Client: An arginine on one of the target's helices stands out, with both CDR1 and CDR3 of my nanobody leaning on it. The target is the UPF0102 protein FRAAL5785, from Actinomycetes.

Target sequence: MAMRAKDALGRFGEEVASRHLAAGGAAILDRNWRCREGELDLVLRDGADLVFCEVKTRSGTRFGSAAEAVVGRKAARIRRLAARWLAEHPHAPSSVRFDVVLVSRPPVGPVRVEHLRGAF

Starting nanobody, numbered sequentially along the chain: QVKLQESGGGLVQPGGSLRLSCASSVPISSLVQMGWYRQAPGKQRELVAGIDDGGTTFYADSVKGRFTISRDDAKNTVFLQMNSLTTEDTAVYYCNALLRSGGYSYLYWGQGTQVTVSS

Predicted structure:
Amino acid sequence: MAMRAKDALGRFGEEVASRHLAAGGAAILDRNWRCREGELDLVLRDGADLVFCEVKTRSGTRFGSAAEAVVGRKAARIRRLAARWLAEHPHAPSSVRFDVVLVSRPPVGPVRVEHLRGAF
Amino acid sequence: QVKLQESGGGLVQPGGSLRLSCASSVPISSLVQMGWYRQAPGKQRELVAGIDDGGTTFYADSVKGRFTISRDDAKNTVFLQMNSLTTEDTAVYYCNALLRSGGYSYLYWGQGTQVTVSS
């Protein structure tokens, strides 16, 4: 079913992103943290930094543009969700970062990961 | 580094009003988001209100319609107007700010101001 296929691709991308970030030394604090206003894909600790990471997954290979960026209203929404997360975690670090991880699953060739640190 | 100083707390009767101020040591136009949190004794800290650099505001459900966050860039200050106060609003109120610099974001907290709603 189409909705289940999109869910599967998204879950694949989040798992790939999680493994990539953990291999780089990050500690995953939350996955798919939800509140009434929305969802944060990944929250992690990377050294001294608290990181809110948006994961974008796609099939195929396309050069990035607005579809890969987190801009404007989406960036503002993620920052609002981060504010709610921070309320529940009073000992969070003072250094905060907002990242994007792009996961590309082309029909031929290996899965690709691009980690945009401080993207927004 | 950003220094935040809250003021305007105090003792007020139920149904009353207070206006909190949070003065920033840097232009608030350089901060991507500012907000107010509160913590009552024995309770979890909660988000009260926030405002971003585009002027978009957001509120906890418990304060919607009663509290208003606003900013004055010329004064480098964010305000929280609190109306129709109840004893449930008694807490220490903390200002915070998020500064984006060099691809990183930095979170700063004020020291807090006490609000006590008591008959």

Consultant: That is the target's Arg79, touched by binder Val32, Gln33 and Leu98. Nearby, CDR3 forms backbone hydrogen bonds with target Ser94 and Val96. All structures and outcomes here are model predictions, so experiments might disagree.

Client: Binder Thr56 grazes target Arg80, while in CDR3 Tyr104 rests on Arg97 and Ser105 on Val96 and Phe98. Could Thr56→Ile + Tyr104→Arg + Ser105→Tyr give a tighter hold?

Consultant: Yes, a tighter hold is predicted, and this mutant becomes the incumbent. Arg104 forms a salt bridge with target Asp49, despite the like charge of Arg97 nearby. Tyr105 keeps the backbone bond to Val96 and extends its packing to Arg79 and Phe120. Ile56 still only grazes Arg80. These gains plausibly outweigh binder Arg100's lost hydrogen bonds and Leu98's lost contact with Phe98, though no single edit can take the credit.

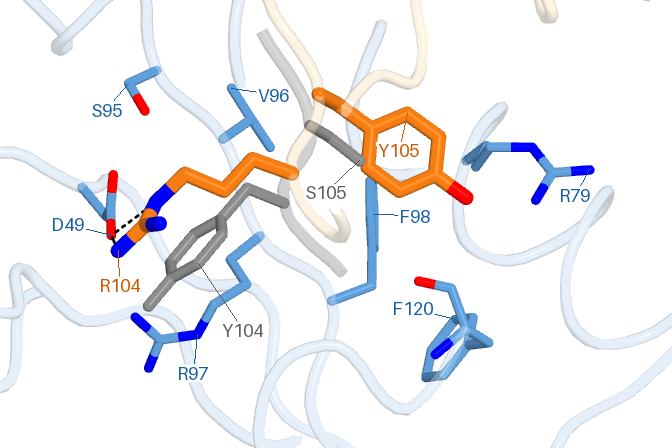
Ser105→Tyr and Tyr104→Arg, old side chains gray and new ones orange, with target residues including Asp49, Arg79 and Phe98 in blue. Here and below, any dashes link polar atoms that lie close in one sampled model; some don't hold up in repeat predictions, and the text doesn't count them.

Client: Binder Arg104 now pairs with Asp49. Does the reversion Arg104→Tyr help or hurt?

Consultant: It hurts predicted binding badly, and no reliable pose emerges. Tyrosine cannot form the salt bridge, which suggests the incumbent depends on it.

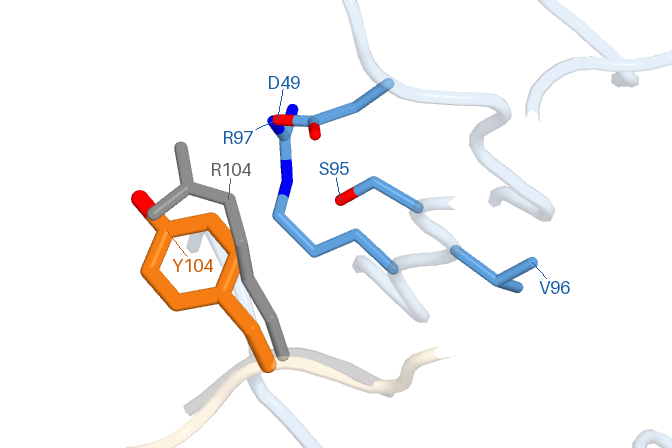
Arg104→Tyr, with target Asp49, Val96 and Arg97.

Client: Binder Asp52 brushes target Ala76 and Arg80, and Tyr106 lies against Ser95. Does Asp52→Trp + Tyr106→His make the binder stick better?

Consultant: No, predicted binding is much worse, with the binder's placement uncertain. Losing an acid near Arg80, adding bulk there or shrinking the ring against Ser95 could each be responsible.

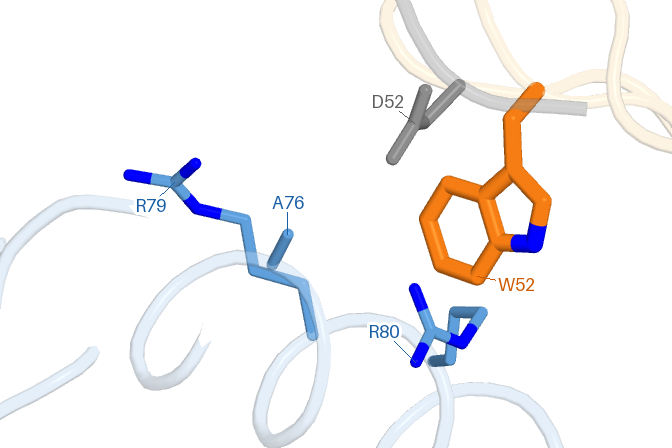
Asp52→Trp, with target Ala76, Arg79 and Arg80.

Client: Binder Arg100 makes only glancing contact with target Gly118 and Phe120. Rate Arg100→Thr as a modification.

Consultant: Very harmful, most likely, according to the prediction. Thr100 finds no lasting contact, binder Arg104 stops packing on Asp49, and Tyr105 comes off Arg79. Perhaps the arginine helps position the rest of CDR3.

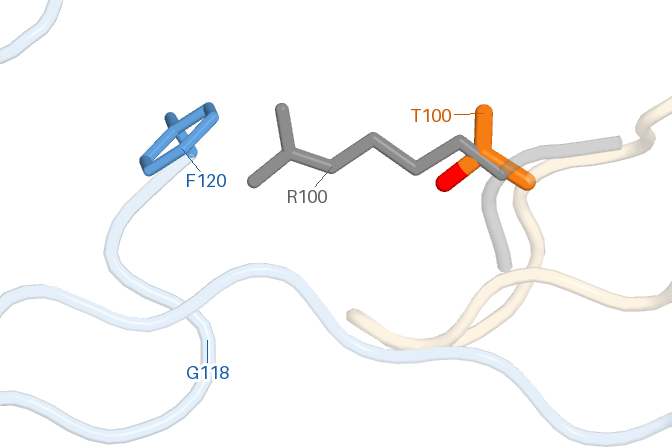
Arg100→Thr, with target Gly118 and Phe120.

Client: From that same light contact, explain whether Arg100→Ile gains or loses affinity against the incumbent.

Consultant: It loses a great deal of predicted affinity and has no dependable pose. Like threonine, isoleucine is shorter, uncharged and branched near the backbone, any of which might unsettle the loop.

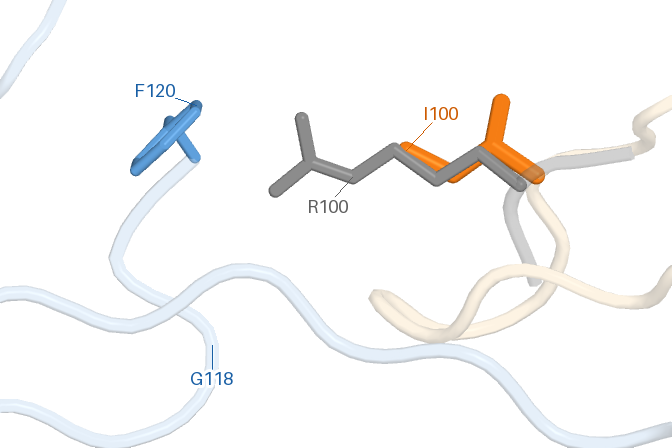
Arg100→Ile, with target Gly118 and Phe120.

Client: Binder Tyr105 lies against target Arg79, Val96, Phe98 and Phe120. Could Tyr105→Gln tighten the hold?

Consultant: No, the modelled hold is looser. Gln105 keeps the backbone bond to Val96, touches Phe98 and hydrogen-bonds to Phe120's backbone, but gives up the remaining packing. Binder Arg100 also ends up near the like-charged Arg79. A slim amide probably covers this largely nonpolar patch less well than tyrosine.

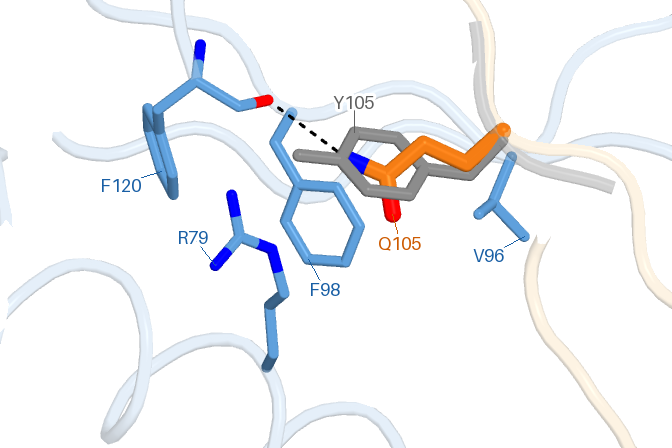
Tyr105→Gln, with target Arg79, Val96, Phe98 and Phe120.

Client: Back to binder Arg104 and its bridge to Asp49: does Arg104→Phe help or hurt?

Consultant: It hurts considerably in the prediction. Phe104 settles on target Arg97, as the original tyrosine does, and leaves Asp49 unpaired. Ring packing there seems a poor substitute for the charge pair.

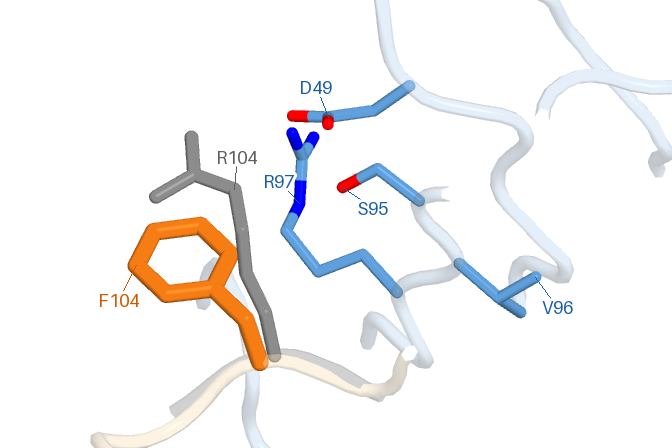
Arg104→Phe, with target Asp49, Val96 and Arg97.

Client: In CDR2, Phe58 packs against target Arg80 and Ala83. Does Phe58→Tyr improve the binding?

Consultant: Yes, predicted binding improves, and this is the new incumbent. Tyr58 keeps Arg80 but leaves Ala83, and binder Tyr37 loses its hydrogen bond to Ala83's backbone. Meanwhile binder Arg45 and Trp109 gain contact with Ala87, and Leu98 with Arg79. The hydroxyl has no evident partner, so the benefit may come from a small shift along the helix.

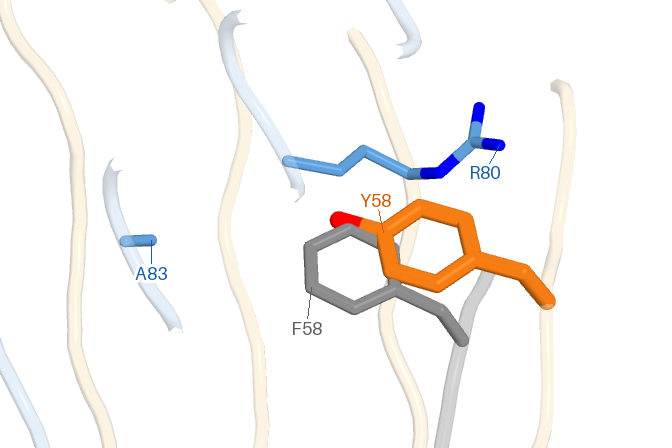
Phe58→Tyr, with target Arg80 and Ala83.

Client: In this incumbent, binder Arg100 has no persistent target contact. How would you rate Arg100→Glu?

Consultant: Most likely very harmful, going by the model. Glu100 finds no stable partner either, though binder Tyr105 gains a hydrogen bond to Phe120's backbone. An acid might seem suited to the area around Arg79, and the contacts do not explain the loss.

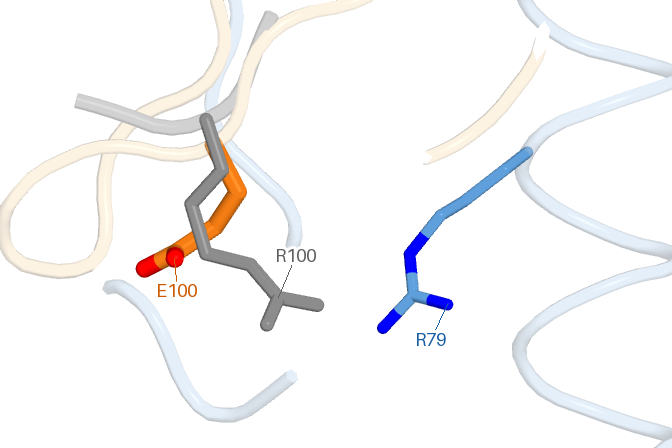
Arg100→Glu, with target Arg79.

Client: Binder Asp52 skims Ala76, Leu98 rests on Arg79, and Tyr105 covers the patch around Phe98. Does Asp52→Pro + Leu98→Ile + Tyr105→Asn gain or lose affinity?

Consultant: It loses heavily in predicted affinity, without a credible pose. Asparagine removes the ring, proline constrains CDR2 and isoleucine reshapes the contact with Arg79. Their effects cannot be separated.

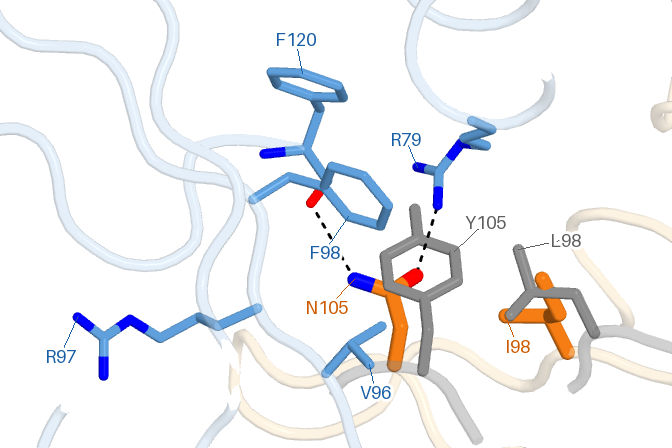
Tyr105→Asn and Leu98→Ile, with target Arg79, Val96, Phe98 and Phe120.

Client: Binder Tyr58 lies on Arg80, while Leu98 and Tyr105 share Arg79. Could Tyr58→Phe + Leu98→Asp + Tyr105→Phe hold the target more tightly?

Consultant: No, the computed hold is far looser and the pose uncertain. This undoes the favorable edit at 58, strips Tyr105's hydroxyl and puts a charge where leucine packs. Burying that aspartate could be costly, but it is not tested alone.

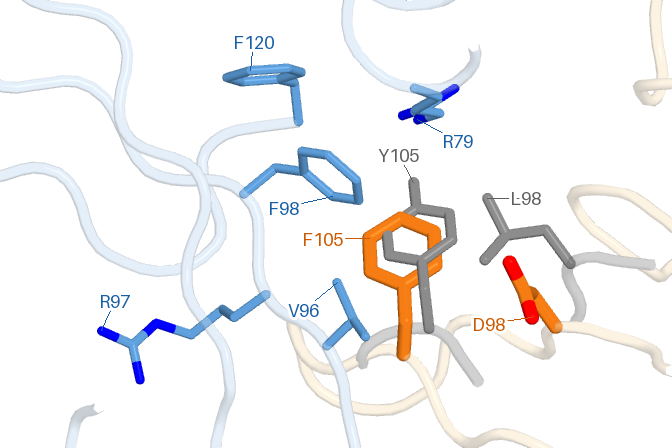
Tyr105→Phe and Leu98→Asp, with target Arg79, Val96, Phe98 and Phe120.

Client: Take binder Tyr58 on Arg80, Arg104 on Asp49 and Tyr105 on the Phe98 patch. Does Tyr58→His + Arg104→Lys + Tyr105→Met help or hurt?

Consultant: It hurts the predicted binding severely, leaving no trustworthy pose. Lysine keeps the positive charge, but both tyrosines go as well, so this cannot tell us whether lysine alone would serve.

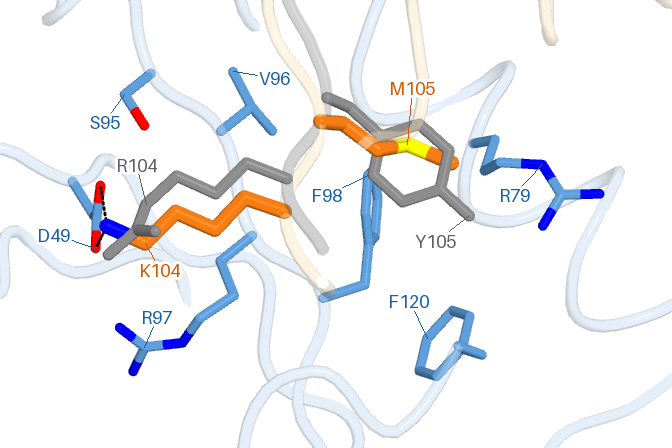
Tyr105→Met and Arg104→Lys, with target Asp49, Arg79, Arg97 and Phe98.

Client: With binder Asp52 just reaching Ala76 and Leu98 against Arg79, does Asp52→Leu + Leu98→Glu stick better?

Consultant: No, it is expected to bind far worse, and its placement is unresolved. Glutamate could in principle pair with Arg79, but the nearby Phe98 may make the spot too nonpolar. Losing Asp52 could also contribute.

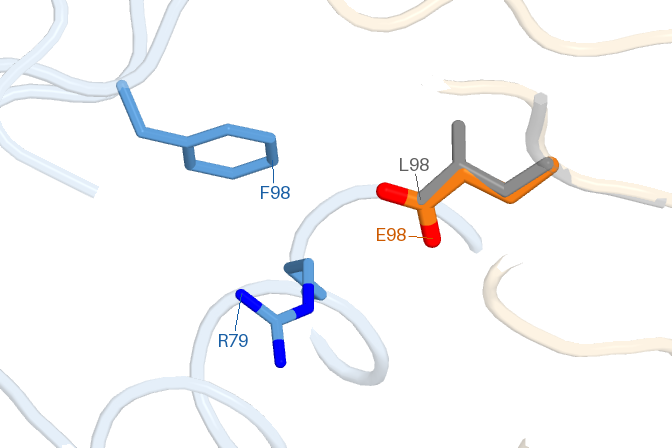
Leu98→Glu laid onto the earlier design's pose, with target Arg79 and Phe98.

Client: Binder Tyr105 still spans Arg79, Val96, Phe98 and Phe120. Rate Tyr105→His.

Consultant: Strongly harmful is the prediction, with no convincing pose. Being aromatic is apparently not enough: histidine is smaller and more polar, and probably cannot cover the same surface.

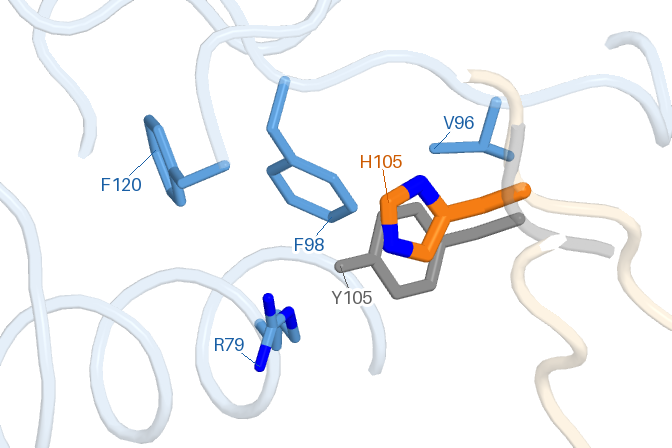
Tyr105→His, with target Arg79, Val96, Phe98 and Phe120.

Client: Binder Leu98 leans on Arg79. Explain whether Leu98→Gln gains or loses affinity.

Consultant: It loses much of its modelled affinity, and the pose is undetermined. This lone edit adds polarity without charge, which suggests that the position needs a hydrophobic side chain.

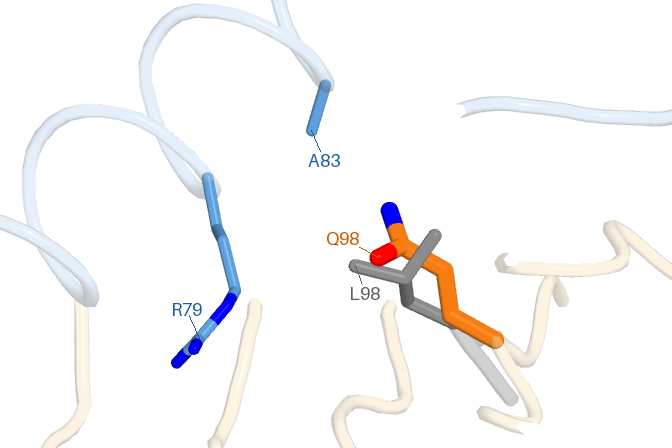
Leu98→Gln, with target Arg79 and Ala83.

Client: Binder Tyr59 brushes target Glu37, and Leu98 remains on Arg79. Could Tyr59→Leu + Leu98→Glu give a firmer hold?

Consultant: No, a much looser hold is predicted, again with no clear pose. That fits a dislike of polar groups at 98, although removing Tyr59 may matter too.

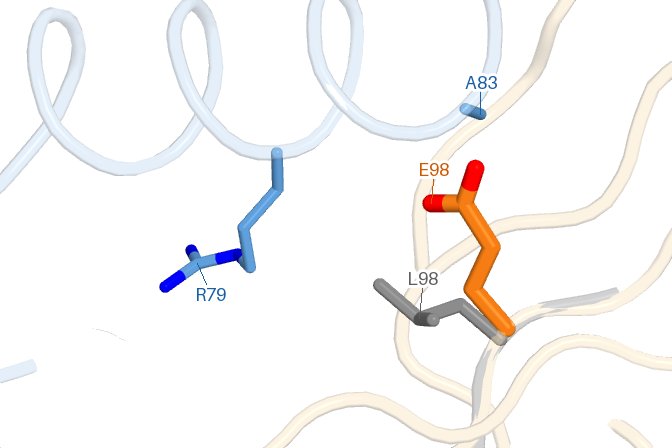
Leu98→Glu laid onto the earlier design's pose, with target Arg79 and Ala83.

Client: Binder Gln33 packs on Arg79 and hydrogen-bonds to its backbone, and Leu98 touches the same arginine. Does Gln33→Leu + Leu98→Trp help or hurt?

Consultant: It helps, in the prediction, and becomes the incumbent. Leu33 keeps the packing without the hydrogen bond. Trp98 reaches target Ala82, Ala83, Leu86, Val96 and Phe98, plausibly filling a hydrophobic groove between helix and strand. Binder Asp52 gains a salt bridge to Arg80, Ile56 packs there too, and Leu107 trades Leu86 for Val96, while Arg45 and Trp109 leave Ala87. Tryptophan is an appealing explanation, but neither edit is tested alone.

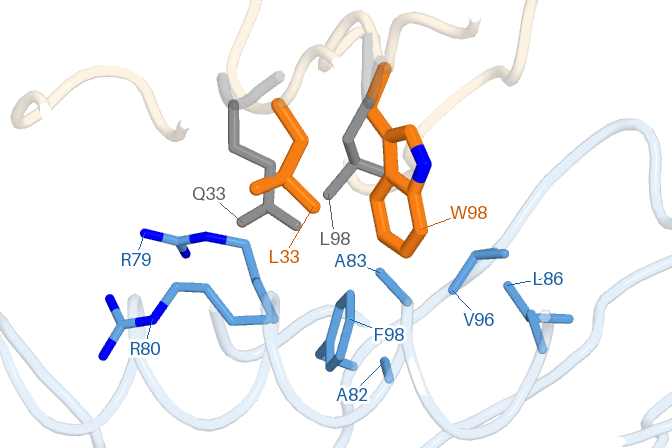
Leu98→Trp and Gln33→Leu, with target Arg79, Ala82, Ala83, Leu86, Val96 and Phe98.

Client: Which design is best overall?

Consultant: That last one, carrying Gln33→Leu + Thr56→Ile + Phe58→Tyr + Leu98→Trp + Tyr104→Arg + Ser105→Tyr. It is predicted to bind far better than the start, with a confidently modelled interface.

Final sequence: QVKLQESGGGLVQPGGSLRLSCASSVPISSLVLMGWYRQAPGKQRELVAGIDDGGITYYADSVKGRFTISRDDAKNTVFLQMNSLTTEDTAVYYCNAWLRSGGRYYLYWGQGTQVTVSS

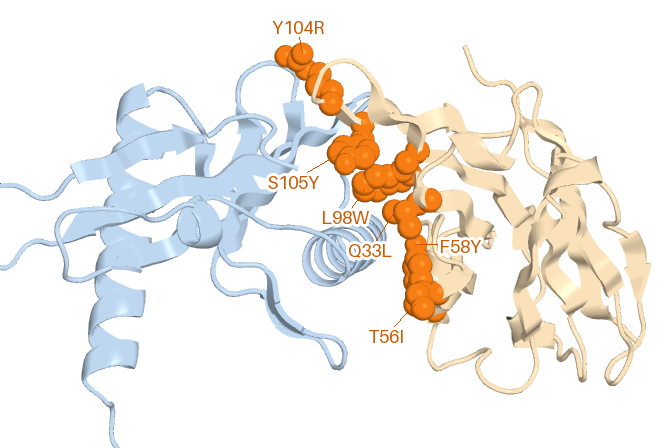
The whole final complex, target pale blue and binder pale orange, with side chains that differ from the start as orange spheres.

Client: So what does this target want from a binder?

Consultant: The predictions favor large rings in CDR3: tryptophan at binder position 98 for the nonpolar groove, and tyrosine at 105 across target Arg79, Val96, Phe98 and Phe120. Arginine at 104 pairs with Asp49, while the backbone at 105 and 107 bonds to Val96 and Ser94.

On the helix, the favored design packs binder Val32 and Leu33 against Arg79, and surrounds Arg80 with Asp52, Ile56 and Tyr58. Of these, only Tyr58's benefit is shown by a single edit.

The predictions argue against polar or acidic residues at 98, glutamine or histidine at 105, and aromatics at 104. They also favor keeping binder Arg100, since every replacement tried fares much worse despite its sparse contacts. Although the site is rich in arginine, no mutant that adds an acid improves predicted binding.